# Side-chain changes in a nanobody designed against a biotin carboxyl carrier protein

The target is the acetyl-CoA carboxylase biotin carboxyl carrier protein subunit from Bacteroidota: MKKKENKLEKLNINYSEYTTRLSSKFKERVSYKPVDKTRLMSFIPGTIIEILIAEGDKVCKGDEILVLEAMKMKNRIKSPVEGLVKSINVELNEKVPKGKVLIEIDLEA

The starting nanobody (VHH) has 113 residues: DVQLQASGGGSVQAGGSLRLSCVASQNIESFYAMGWYRQVPGSQRERVALISRTTTSYAGSVEGRFTISRDNAKNSIYLQMNNLKPEDSAVYYCRAVAGTAYWGQGTQVTVSS

The target site combines hydrophobic Ile51, Leu52 and Leu92 with charged residues, including Glu50, Asp57, Glu64, Lys74 and Arg76. In the starting model, the nanobody's CDR1 lies against the hydrophobic residues, CDR2 gathers around target Glu50, and CDR3 pairs with target Asp57. Framework residues also reach target Leu52, Lys58, Asp63 and Glu64.

All structures and binding effects here are computed estimates, which only experiments could confirm. Residues are numbered sequentially along each chain, without an antibody numbering scheme. Every change is in the nanobody, and each mutant is made from, and compared with, the baseline, meaning the best design so far.

## CDR1, CDR2 and the surface around target Glu50 and Leu52

The first mutant combines tyrosine 32 to tryptophan with threonine 55 to proline, and is expected to be a much weaker binder. In the baseline, Tyr32 rests on target Ile51 and Leu92, and Thr55 on target Arg76. The mutant cannot be placed reliably, so the larger ring, proline's constrained backbone or both could be responsible.

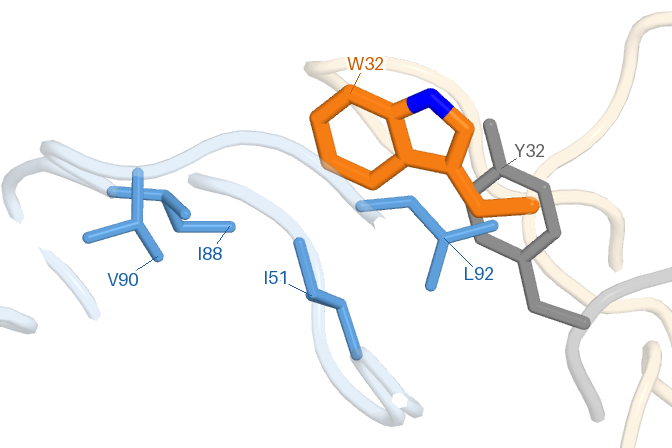
Tyrosine 32 to tryptophan near target Ile51 and Leu92, with the old side chain gray, the new one orange and target residues blue. These views use one predicted model apiece and draw its polar contacts as dashes; some don't hold up in repeat predictions, and the text doesn't count them.

Threonine 54 to arginine is predicted to be very damaging. Nanobody Thr54 hydrogen-bonds to target Glu50 and lies against target Lys74, whereas the mutant has no dependable binding mode. A long, positive side chain may be unwelcome beside that lysine.

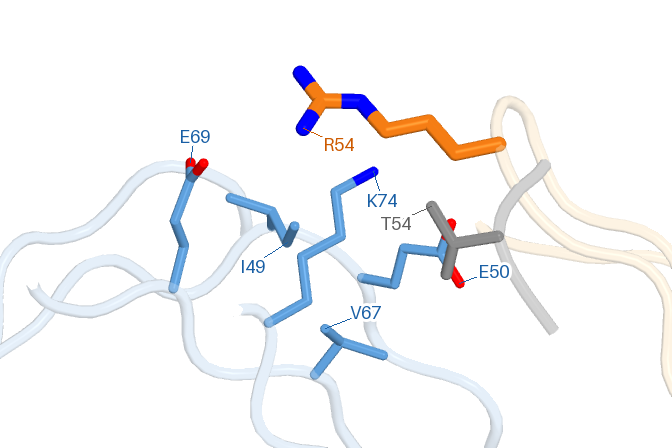
Threonine 54 to arginine, with target Ile49, Glu50 and Lys74.

With serine 52 to tyrosine, the modelled interface deteriorates sharply. The serine forms a hydrogen bond to target Glu50, and the tyrosine's contacts are uncertain. Although tyrosine also has a hydroxyl, its ring probably holds that group too far out for the same bond.

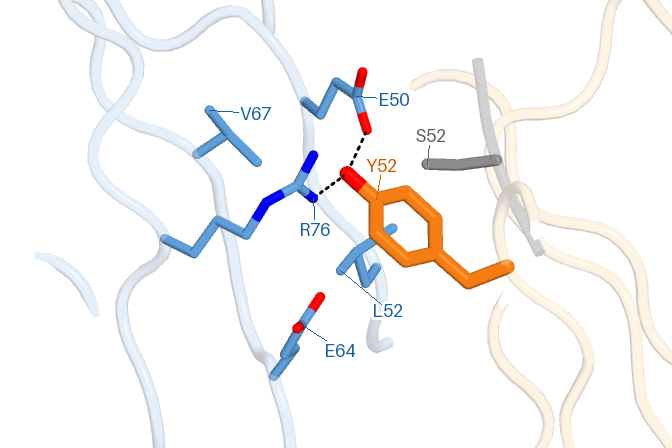
Serine 52 to tyrosine, with target Glu50, Leu52 and Arg76.

Serine 52 to histidine is likewise expected to reduce affinity greatly. Histidine could in principle bond to target Glu50, yet no convincing complex emerges. Both substitutions suggest that this position has little room for a ring.

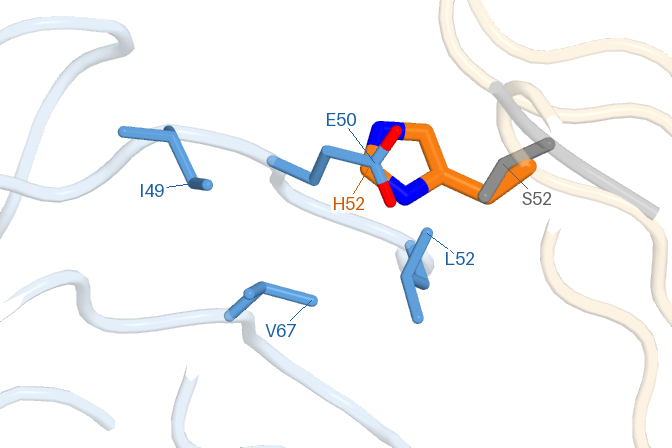
Serine 52 to histidine, overlaid on the baseline pose near target Glu50 and Leu52.

The alanine 33 to arginine mutant is far inferior by the score. The alanine touches target Leu52, while the mutant's placement is unresolved. Putting a charge against this hydrophobic surface would plausibly cost hydration with little return.

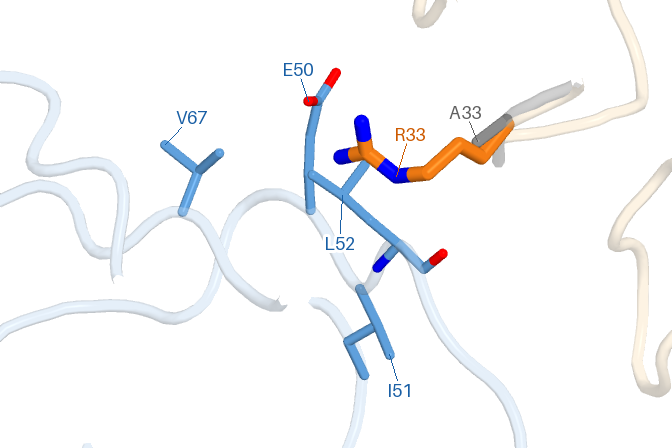
Alanine 33 to arginine, overlaid on the baseline pose near target Glu50, Ile51 and Leu52.

Leucine 50 to glutamine is expected to reduce affinity. Nanobody Leu50 also meets target Leu52, and with glutamine the binding geometry becomes uncertain. A polar amide is probably a poor substitute for leucine against leucine.

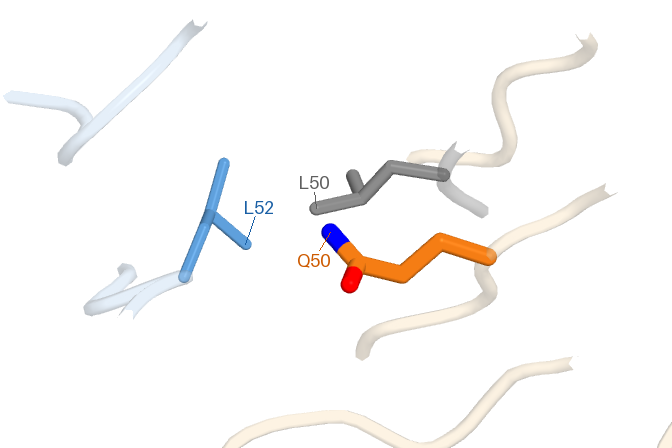
Leucine 50 to glutamine, beside target Leu52.

Alanine 33 to phenylalanine is expected to enhance affinity, and this mutant becomes the baseline. Where alanine reaches only target Leu52, the ring spans target Ile51, Leu52 and Ile53, which likely buries more hydrophobic surface. The nanobody also shifts, bringing its Val97 against target Ala54. Its Arg47 loses contact with target Asp63 and the backbone of target Glu64, and its Arg53 loses a backbone hydrogen bond to target Glu50. The added packing appears to outweigh these losses.

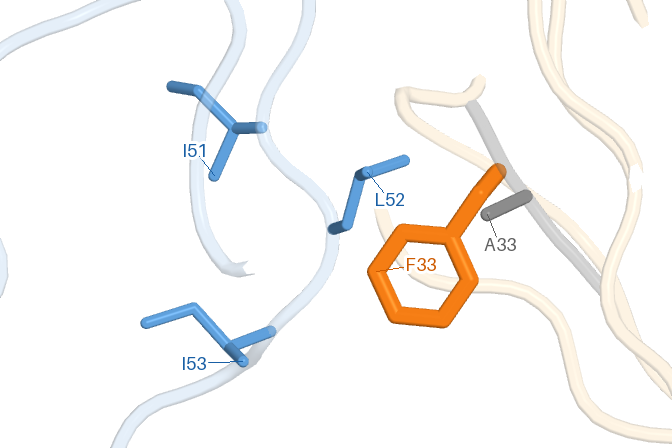
Alanine 33 to phenylalanine, with target Ile51, Leu52 and Ile53.

Changing threonine 55 to tryptophan is predicted to be highly damaging. In the new baseline, Thr55 touches target Leu52 and hydrogen-bonds to target Arg76. The mutant has no trustworthy pose, perhaps because the indole is too large and lacks threonine's hydroxyl.

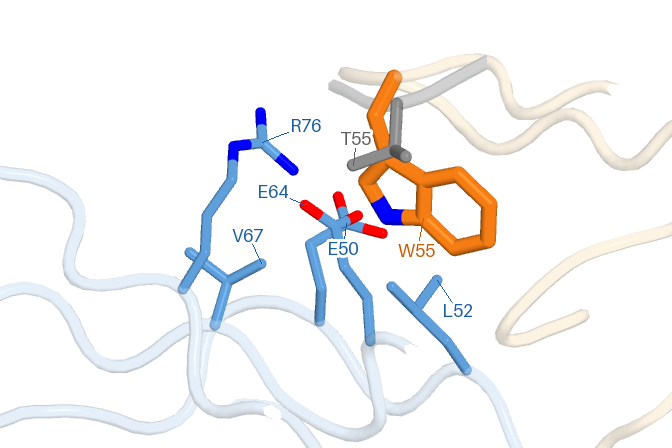
Threonine 55 to tryptophan, overlaid on the baseline pose near target Glu50, Leu52 and Arg76.

Phenylalanine 33 to tyrosine gives a mutant that is far inferior by the score. Both rings contact target Ile51, Leu52 and Ile53, so the contacts do not explain the difference. One possibility is that the added hydroxyl is costly to bury.

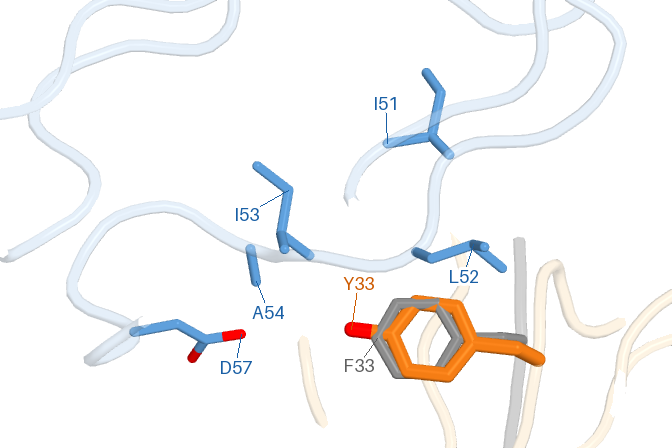
Phenylalanine 33 to tyrosine, with target Ile51, Leu52, Ile53 and Asp57.

## The target segment from Ile51 to Asp57

Together, leucine 50 to phenylalanine and arginine 95 to aspartate are expected to reduce affinity severely. In the baseline, Leu50 lies on target Leu52 and Arg95 forms a salt bridge with target Asp57; the mutant's contacts cannot be assigned. Aspartate would set like charges face to face, and phenylalanine might crowd its neighbours, but their effects are not separable here.

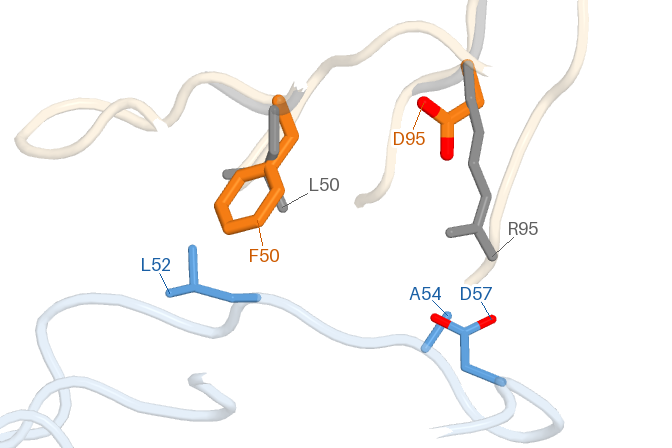
Leucine 50 to phenylalanine and arginine 95 to aspartate, overlaid on the baseline pose near target Leu52, Ala54 and Asp57.

When phenylalanine 33 to proline accompanies threonine 54 to aspartate, the modelled interface deteriorates greatly. No reliable arrangement is found. Proline removes the ring covering target Ile51 to Ile53, while aspartate puts an acid where threonine bonds to target Glu50. Either could account for the loss.

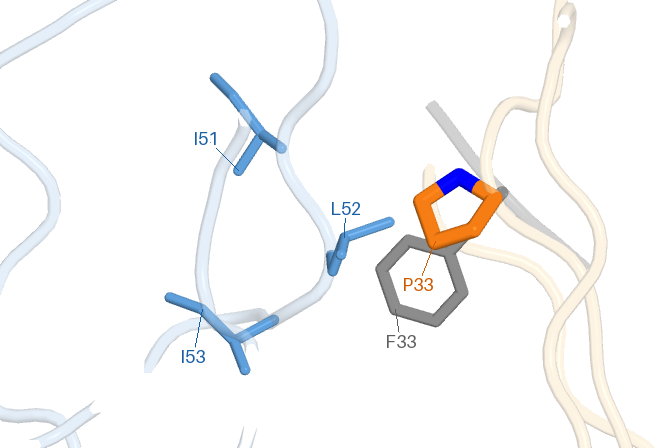
Phenylalanine 33 to proline, with target Ile51, Leu52 and Ile53.

The phenylalanine 33 to tryptophan mutant is expected to be a far weaker binder. Defined packing against target Ile51, Leu52 and Ile53 gives way to an uncertain pose, suggesting that the larger ring system exceeds the available space.

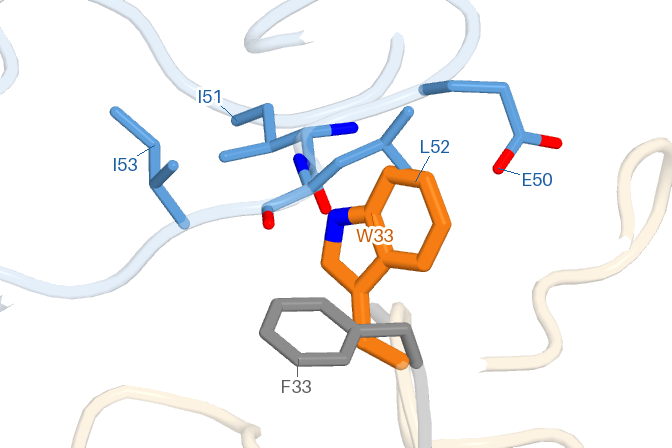
Phenylalanine 33 to tryptophan, overlaid on the baseline pose near target Ile51, Leu52 and Ile53.

Arginine 95 to tyrosine is predicted to be strongly damaging. A neutral ring cannot keep the salt bridge to target Asp57, and the complex is no longer modelled with confidence. This single change supports the inference that the charge pair matters.

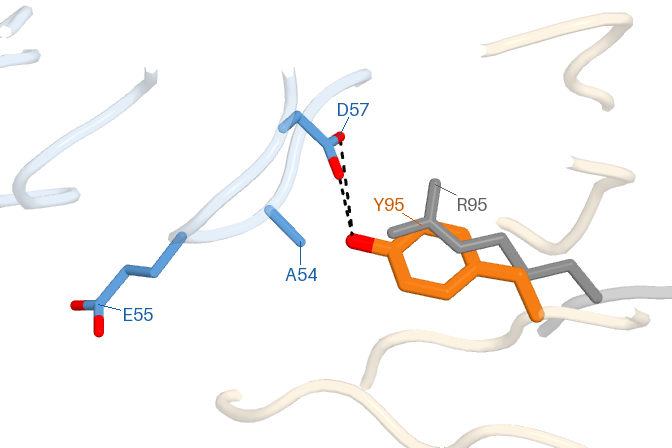
Arginine 95 to tyrosine, with target Ala54, Glu55 and Asp57.

Alanine 98 to lysine is predicted to be advantageous, and joins Phe33 in the baseline. Neither residue makes a consistent contact with the target, so direct interactions do not explain the gain. Longer-range attraction to the acidic site is conceivable but speculative.

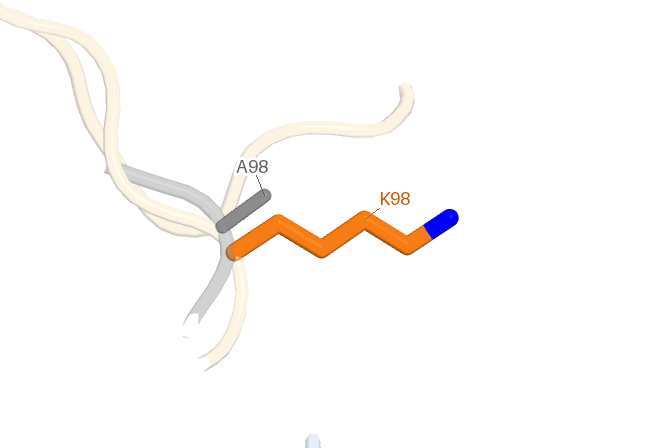
Alanine 98 to lysine, with no target residue near enough to be drawn.

Phenylalanine 33 to serine is expected to reduce affinity markedly. The mutant has no well-defined position on the target. A small polar side chain presumably cannot cover target Ile51, Leu52 and Ile53 as the ring does.

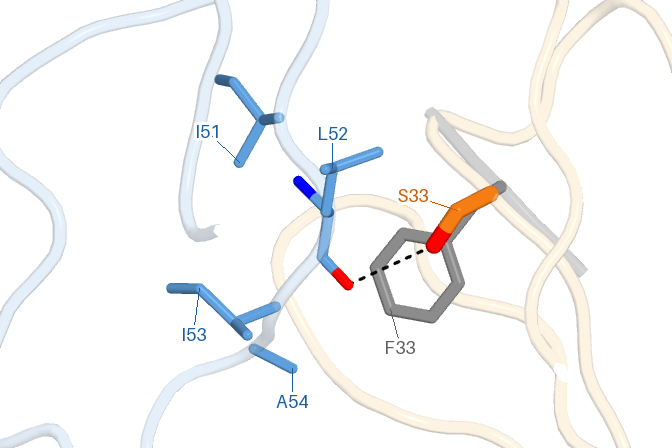
Phenylalanine 33 to serine, with target Ile51, Leu52 and Ile53.

With valine 97 to phenylalanine, the design is far inferior by the score. Valine touches target Ala54, and phenylalanine keeps that contact while also reaching target Ile88. These contacts leave the loss unexplained, a reminder that touching more of the target need not improve a design.

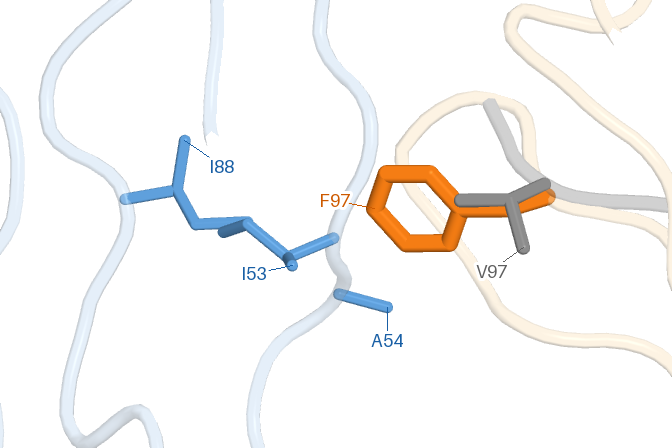
Valine 97 to phenylalanine, with target Ile53, Ala54 and Ile88.

## The flanks at target Leu92 and Lys74

A mutant carrying tyrosine 32 to glutamate and threonine 56 to isoleucine is expected to be a weaker binder. Nanobody Glu32 gives up the tyrosine's packing against target Ile51 and Leu92, and position 56 has no persistent contact before or after. Elsewhere, nanobody Gln44 gains contact with target Leu84 and nanobody Arg47 hydrogen-bonds to the target backbone at Leu52 and Glu64, while nanobody Val97 leaves target Ala54. Lost aromatic packing is a plausible cause, although neither change is tested alone.

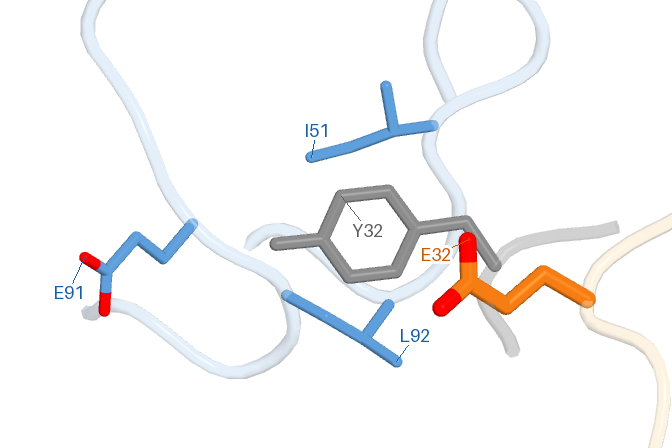
Tyrosine 32 to glutamate, with target Ile51, Glu91 and Leu92.

With threonine 54 to leucine and alanine 101 to serine, the modelled interface improves greatly, and both changes are kept. Leucine gives up threonine's side-chain hydrogen bond to target Glu50 but retains the backbone bond and the packing there. It also lies against target Ile49 and Lys74 and adds a backbone hydrogen bond to target Arg76. Nearby, nanobody Thr55 and the backbone of nanobody Arg53 gain hydrogen bonds to target Glu50, while nanobody Val97 loses contact with target Ala54. Residue 101 only grazes that alanine in either form. The contacts point to a better-seated CDR2, but the gain belongs to the pair of changes.

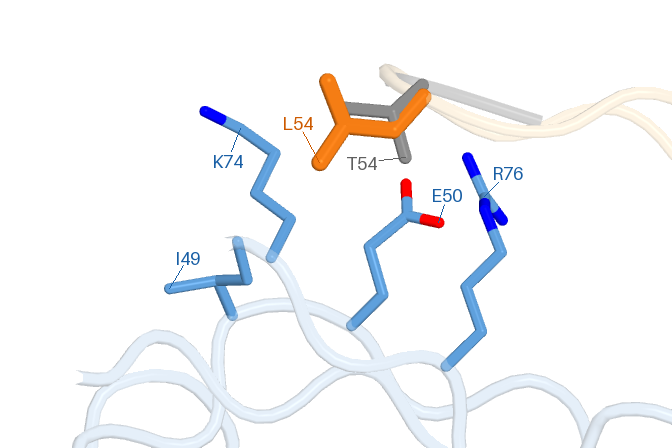
Threonine 54 to leucine, with target Ile49, Glu50, Lys74 and Arg76.

## The interface as a whole

The best design overall carries Phe33, Leu54, Lys98 and Ser101: DVQLQASGGGSVQAGGSLRLSCVASQNIESFYFMGWYRQVPGSQRERVALISRLTTSYAGSVEGRFTISRDNAKNSIYLQMNNLKPEDSAVYYCRAVKGTSYWGQGTQVTVSS

It is expected to be a much stronger binder than the starting nanobody, and its interface is predicted with confidence.

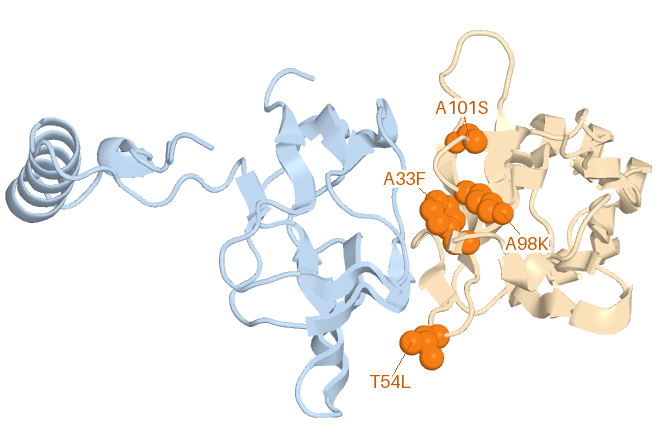
The whole final complex, with the target pale blue, the nanobody pale orange and side chains that differ from the start as orange spheres.

The predictions favor hydrophobic cover for target Ile51, Leu52, Ile53 and Leu92, supplied by nanobody Tyr32, Phe33 and Leu50. Position 33 is especially selective: phenylalanine is preferred to alanine, while arginine, serine and even the related tyrosine and tryptophan fare badly. At position 50, leucine is favored over polar glutamine.

Around target Glu50 and Arg76, the models favor small hydroxyl side chains at nanobody positions 52 and 55, supported by CDR2 backbone hydrogen bonds. Leucine appears to suit position 54, though it is tested only alongside Ser101. In CDR3, the predictions favor Arg95 opposite target Asp57, and lysine at position 98 despite its lack of a steady contact. They argue against bulky rings at nanobody positions 52, 55 and 97, arginine at 54, and removal of the positive charge at 95.